Client: Which surface does the nanobody cover on this bacterial SCP orthologue domain-containing protein from Bifidobacteriaceae?

Target: MSVILERDIKRGQCAWQSWRESAIKALGDGVEATQINSNILNISLSDEALAVRYSLYLLENKVPGCAVEVRVAPFGAVKILEGPASDPHNLTPPDVIELEPKVWLRLASGVTKWHQEQDFGNISAIGERDDLSDILPL

Starting nanobody: ELQLVESGGGLVQAGGSLTVSCAASGRTSSINTMGWSRQAPGKERELVAVITLSGRTAYADTVKGRFTISRDNAKNTLYLQMNSLKPEDTAMYYCAASLDPGSFFAYWGQGTQVTVSG

The two are predicted to dock like this:
Amino acid sequence: MSVILERDIKRGQCAWQSWRESAIKALGDGVEATQINSNILNISLSDEALAVRYSLYLLENKVPGCAVEVRVAPFGAVKILEGPASDPHNLTPPDVIELEPKVWLRLASGVTKWHQEQDFGNISAIGERDDLSDILPL
Amino acid sequence: ELQLVESGGGLVQAGGSLTVSCAASGRTSSINTMGWSRQAPGKERELVAVITLSGRTAYADTVKGRFTISRDNAKNTLYLQMNSLKPEDTAMYYCAASLDPGSFFAYWGQGTQVTVSG
């Protein structure tokens, strides 16, 4: 199962890189990190969707597994990290982390840190594996 | 194979309203995310609105507050209610679908023309 179509990988990489570069520039221009989003960056819904899907594809490749589902609705979701040895067949539903697209893109690009978004109440997590701070930024 | 057919396009005055629909047929039990894109003459196709199987939505800034995407999963039909229409909304409107929450749109309709006179 792939979060991004193979034909879209190059466009996704470009959209992701553009989002990240624009966000870093906005930080340098004095925009508050937690206020950065696609609207402020003048990035279209289409390019935001591609950036989310490509960055989730990077996450899936970085830490493959099925123990945690990272949901960035409505653009995509991936399962990551190895499950515990006590559930070798993945019969238990994965732990869930749910993020808005702007929050995911900020975290993935390093614009914000996990604790900043968590303190703002922007991270919805269910389960024991509810902290990706050691894995981010991508 | 999954087929998507749009309908409901037409000519409408600026400030008016119009609903476009998209009927899905074939392998409809596999549909996950659906959406609407539009293409004006000489412009690139742009994503307008997206809706997941569970009902989560996203909208382009140019249509937020004016357009509403919805779906009827029992009828395999997608809707776009367009209010407060502007001449800039004139475009061919395309229905799109993906079969997997992890995949971007692979299936497209032929489009329905919306023309806003102003």

Consultant: A patch of helix and loop. Binder framework residues Leu47 and Ala60 rest on target Leu45, CDR2 gathers around target Pro74, and CDR3 reaches target Ala49 and Arg53. Numbering is sequential along each chain, without an antibody scheme. All structures and binding effects here are computed, not measured.

Client: Binder Thr33 in CDR1 grazes target Pro74; Phe104 in CDR3 lies against target Ala49 and Arg53. Is T33R with F104M favourable or unfavourable for binding?

Consultant: Unfavourable, as predicted. No reliable pose emerges; losing the aromatic ring may matter, but either edit could be responsible.

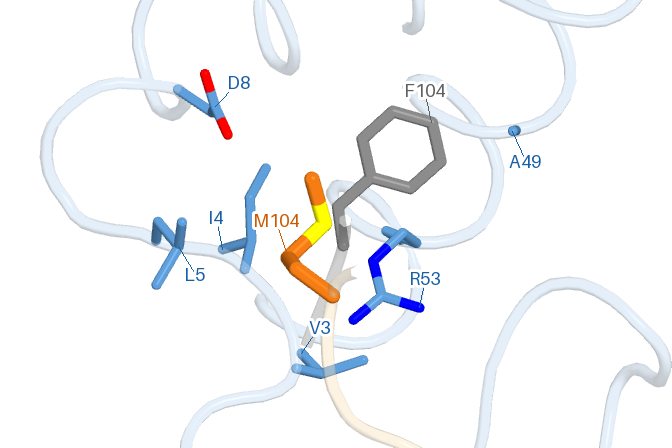
F104M near target Ala49 and Arg53, with the old side chain gray, the new orange and target residues blue. Throughout, dashed lines are the polar contacts of just the one model drawn; the text follows the consensus of the predictions, so the two can differ.

Client: Binder Ala58 in CDR2 meets target Pro74; Gly102 in CDR3 skims target Ser2, Val3, Arg53 and Ala77. A58Y with G102D: keep or toss?

Consultant: Either; predicted binding is about unchanged, so the starting design remains the incumbent. Binder Tyr58 and Phe104 both touch Pro74, but Asp102 nears the similarly charged target Glu69, and binder Arg56 loses its salt bridge to target Glu98. Gains and losses may cancel.

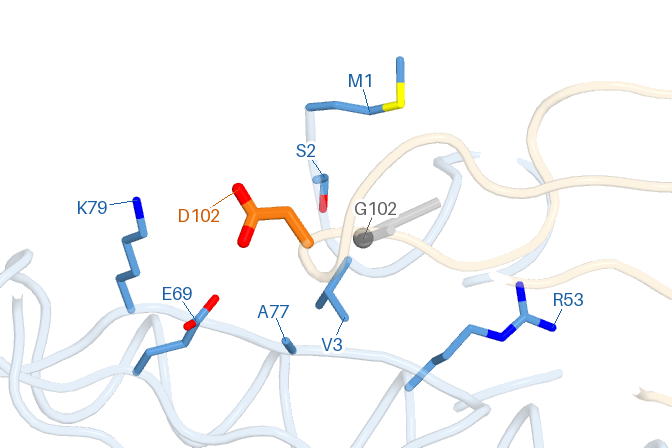
G102D near target Arg53, Glu69 and Ala77.

Client: Binder Ser103 in CDR3 has a backbone hydrogen bond to target Arg53. Is S103E likely to reinforce the interaction?

Consultant: Yes, the prediction is reinforcement, and S103E carries forward. The bond persists, and binder Phe104 gains target Leu5. Glutamate may suit the nearby positive arginine, though no salt bridge appears.

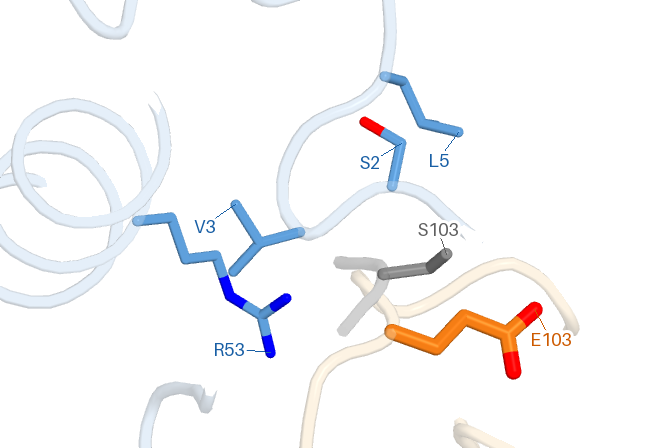
S103E near target Leu5 and Arg53.

Client: In CDR3, Gly102 only brushes the target and Ala106 has no stable contact. Is the G102E, A106D variant a stronger binder than the incumbent?

Consultant: No, it is modelled as weaker. Glu102 hydrogen-bonds backbone to backbone with target Val3, Asp106 forms a salt bridge with target Arg7, and binder Phe104 trades target Leu5 for Ala49. These contacts don't readily explain the decline.

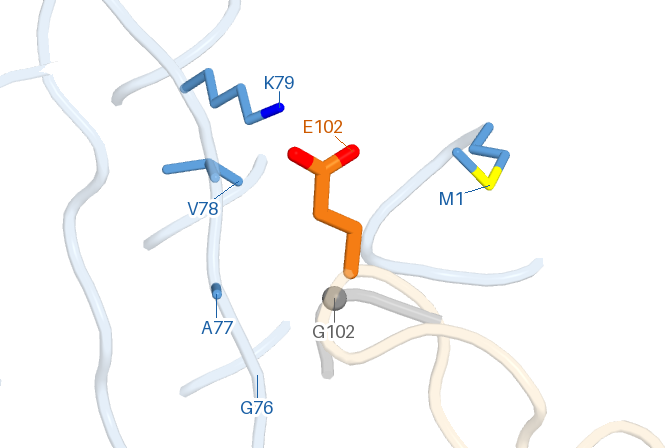
G102E near target Met1, Ala77 and Lys79.

Client: Binder Leu53 in CDR2 has no lasting contact, and Gly102 only light ones. Is L53R with G102E favourable or unfavourable?

Consultant: Unfavourable for predicted binding. The new arginine finds no partner, and Glu102 merely skims target Met1 and Ser2. Binder Glu103 loses its hydrogen bond and Phe104 loses target Leu5, suggesting a displaced CDR3.

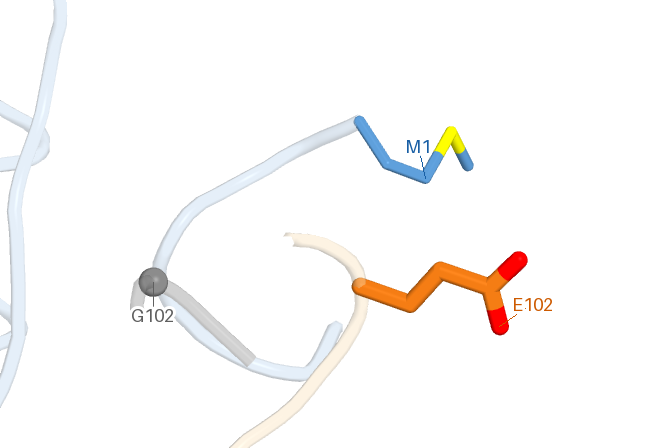
G102E near target Met1, with the old binder laid onto the new pose.

Client: Binder Phe104 sits against target Leu5 and Arg53. F104D: keep or toss, binding-wise?

Consultant: Toss; predicted binding worsens sharply, with no dependable pose. A small charged group probably cannot replace a ring lying against leucine and arginine's hydrocarbon stem.

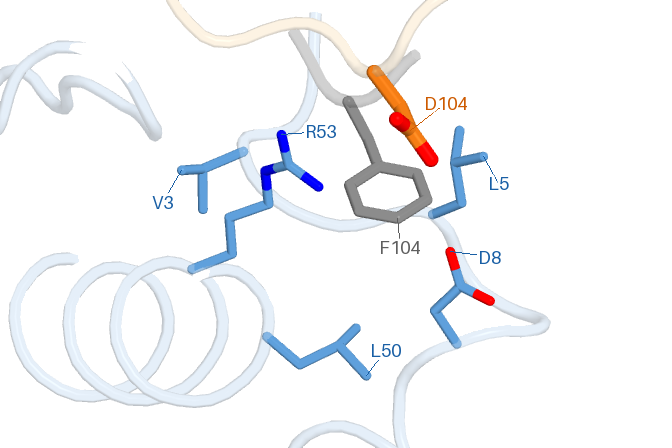
F104D near target Leu5, Asp8 and Arg53.

Client: Would G102F with F104E reinforce the interaction, replacing the binder's lightly touching glycine and its ring on target Leu5 and Arg53?

Consultant: No, it is expected to be severely undermined. The variant cannot be placed with confidence; a ring at 102 apparently doesn't compensate for losing one at 104.

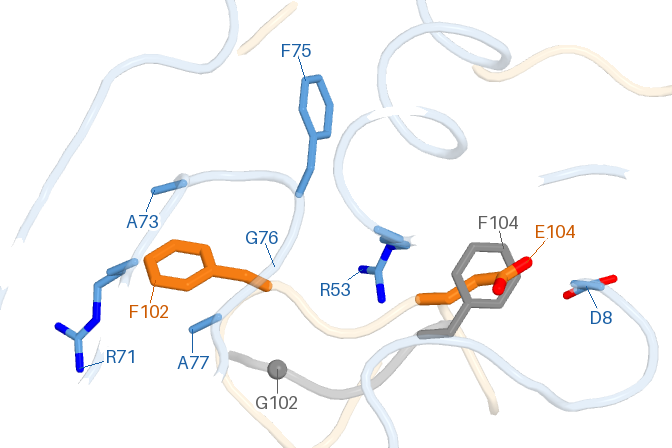
G102F and F104E laid onto the earlier pose, near target Asp8, Arg53 and Phe75.

Client: Binder Gly102 grazes target Arg53, to which Glu103 has its backbone bond. Is the G102D, E103S variant stronger than the incumbent?

Consultant: No, it is predicted to be far weaker, and its pose is uncertain. Undoing the earlier gain while replacing a flexible glycine may unsettle the loop.

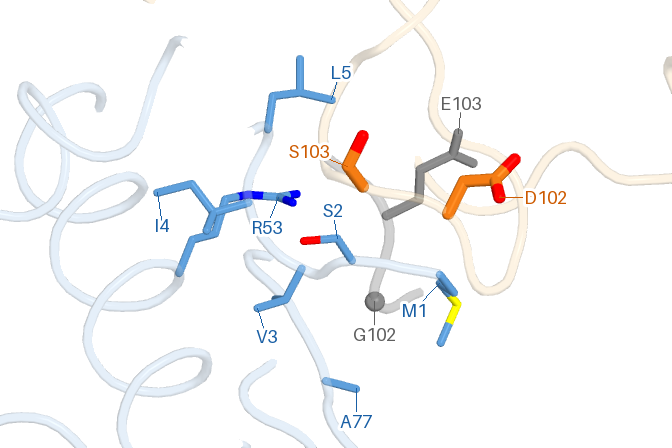
G102D and E103S laid onto the earlier pose, near target Ser2, Val3 and Arg53.

Client: Binder Pro101 in CDR3 brushes target Gly76 and Ala77; Phe104 still covers target Leu5 and Arg53. Is P101M with F104T favourable or unfavourable?

Consultant: Unfavourable in the prediction, with no trustworthy pose. Losing proline's rigidity, the ring's bulk or both could explain it.

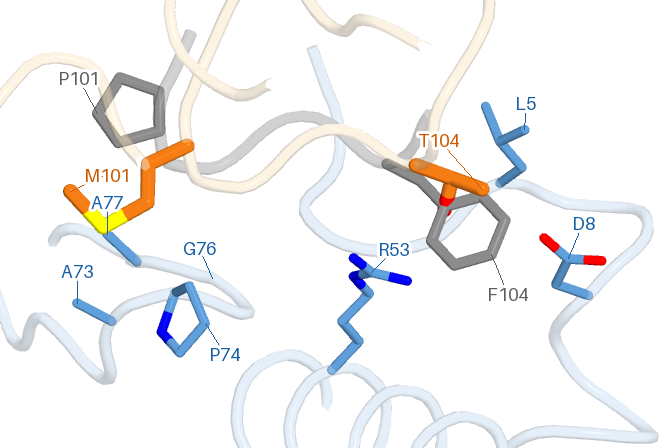
F104T and P101M near target Leu5, Arg53, Gly76 and Ala77.

Client: Binder Arg56 in CDR2 touches target Ala73 and pairs with target Glu98; Phe104 leans on target Leu5 and Arg53. R56T with F104W: keep or toss?

Consultant: Keep; predicted binding improves, making this the incumbent. Thr56 retains Ala73 without the salt bridge, while Trp104 spans target Ala49, Arg53 and Phe75. The larger ring plausibly fills that space better, though the edits aren't separated here.

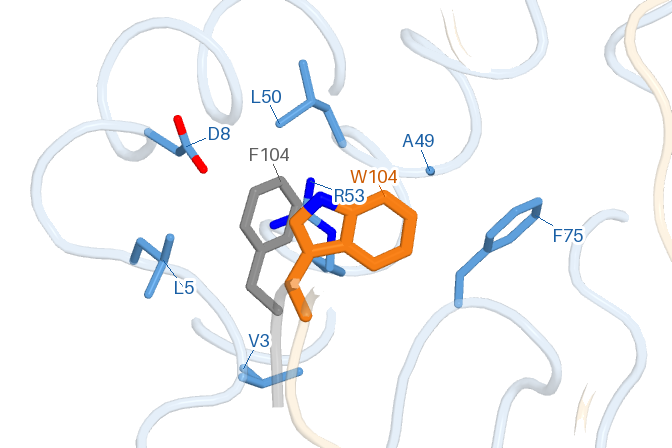
F104W near target Ala49, Arg53 and Phe75.

Client: Binder Leu53 remains without a partner, and Glu103 now rests on target Met1. Is L53R with E103S likely to reinforce the interaction?

Consultant: Yes, as modelled, and both edits carry forward. Neither binder Arg53 nor Ser103 touches the target consistently, so contacts leave this gain unexplained.

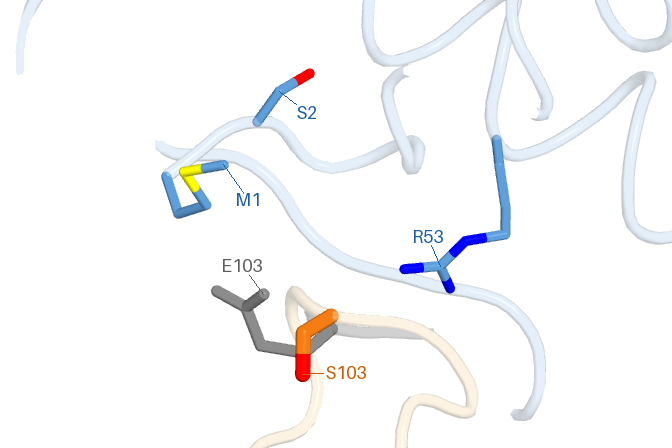
E103S near target Met1, Ser2 and Arg53.

Client: Binder Val50 in CDR2 presses on target Pro74. Is the V50I variant stronger than the incumbent?

Consultant: No, its computed binding is weaker, although Ile50 keeps Pro74 and adds target Phe75. The extra carbon may crowd an already snug spot.

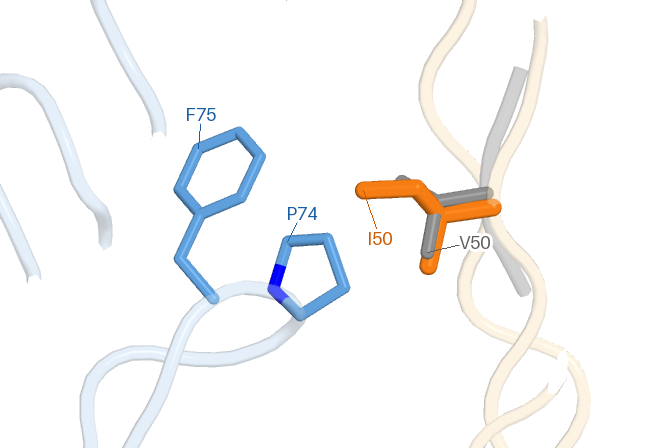
V50I near target Pro74 and Phe75.

Client: Binder Gly102 now skims target Ser2, Val3 and Ala77. Is G102D alone favourable or unfavourable?

Consultant: Unfavourable for modelled binding. Asp102 adds only glancing contact with target Met1 and Arg53. Its charge or reduced flexibility may carry a cost, perhaps masked earlier alongside A58Y.

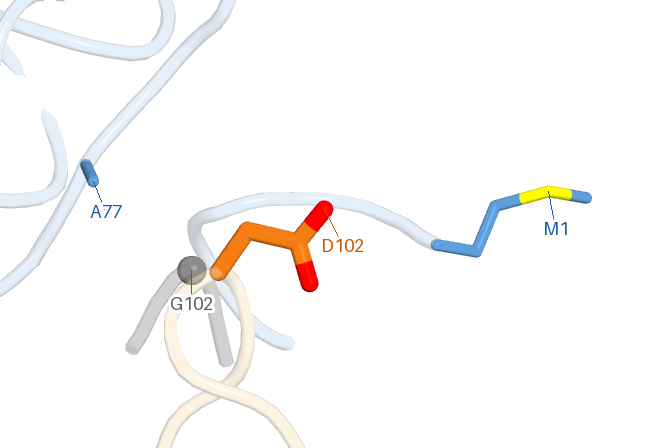
G102D near target Met1 and Ala77.

Client: Binder Ser54 in CDR2 has no regular contact; Trp104 lies against target Ala49, Arg53 and Phe75. S54L with W104F: keep or toss?

Consultant: Toss; predicted binding falls steeply. Leu54 gains nothing, Phe104 keeps Ala49 and Arg53 but misses Phe75, and binder Thr56 loses target Ala73. That fits a preference for tryptophan, though S54L may contribute.

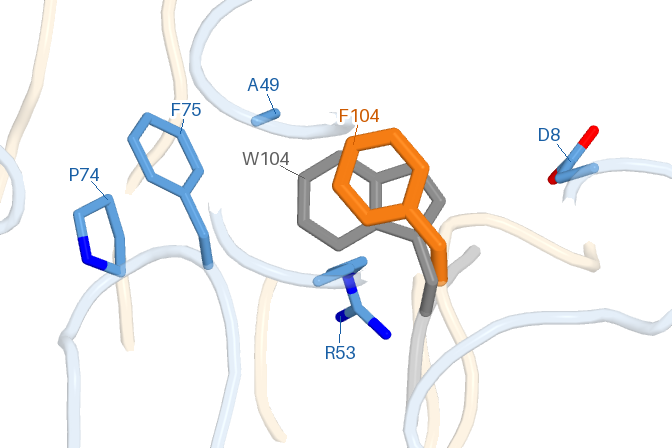
W104F near target Ala49, Arg53 and Phe75.

Client: In CDR3, Gly102 has those same light contacts, and Phe105 grazes target Leu5 and Arg7. Is G102A with F105Y likely to reinforce the interaction?

Consultant: No, the prediction has it greatly undermined, with no convincing pose. The edits add only a methyl and a hydroxyl, so space may be tight at either position.

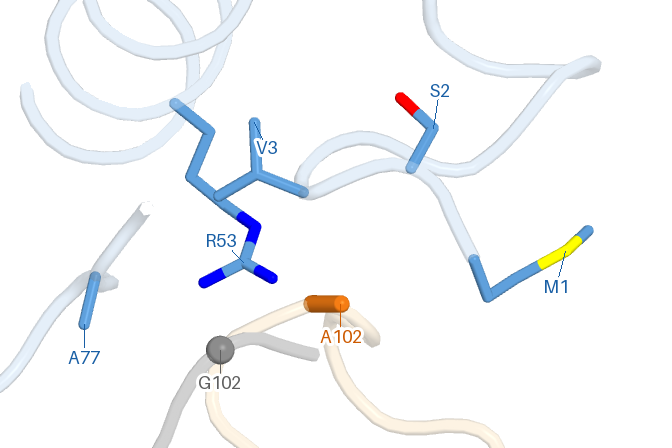
G102A laid onto the earlier pose, near target Ser2, Val3 and Ala77.

Client: In CDR2, Thr52 sits on target Pro74 and Tyr59 brushes target Leu45. Is the T52V, Y59L variant stronger than the incumbent?

Consultant: No, it is predicted to be much weaker. Both contacts persist, and binder Asp61 gains target Asn39, so contacts don't explain it. The lost hydroxyls or ring might support CDR2's shape.

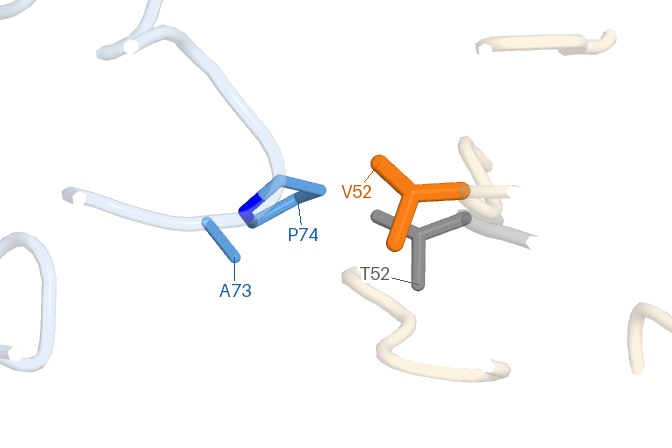
T52V near target Ala73 and Pro74.

Client: Which design comes out best overall?

Consultant: The one carrying L53R, R56T and F104W, with position 103 back to serine. Its predicted binding is far better than the start's, with moderate confidence in the interface.

Final nanobody: ELQLVESGGGLVQAGGSLTVSCAASGRTSSINTMGWSRQAPGKERELVAVITRSGTTAYADTVKGRFTISRDNAKNTLYLQMNSLKPEDTAMYYCAASLDPGSWFAYWGQGTQVTVSG

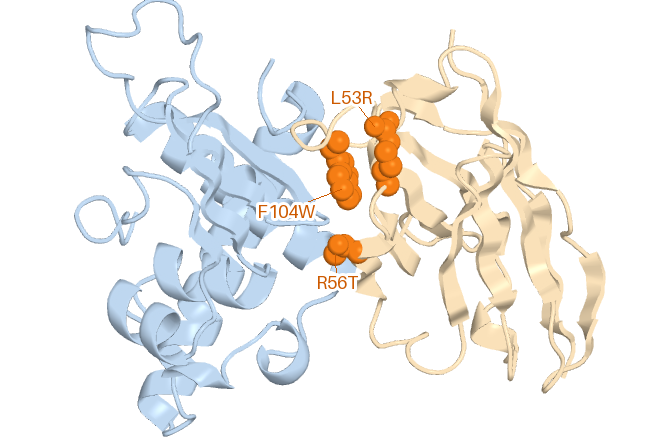
The whole final complex, target pale blue and binder pale orange, with side chains that differ from the start as orange spheres.

Client: So what does this target want from a binder?

Consultant: The predictions favour a large aromatic at binder position 104, preferably tryptophan, against target Ala49, Arg53 and Phe75. Compact binder residues Val50, Thr52 and Ala58 surround target Pro74, with Ala58 also reaching Phe75 and Thr56 on target Ala73. Binder Leu47 and Ala60 cover target Leu45, and backbone hydrogen bonds join Leu47 to target Ser46 and binder Pro101 to target Ala77. The framework contacts are never varied.

The predictions also favour keeping binder Gly102 and, on evidence from paired edits only, Tyr59 and Phe105. They argue against non-aromatic residues at 104, acids at 102 and extra bulk at 50, and against trusting a new salt bridge to improve a design on its own.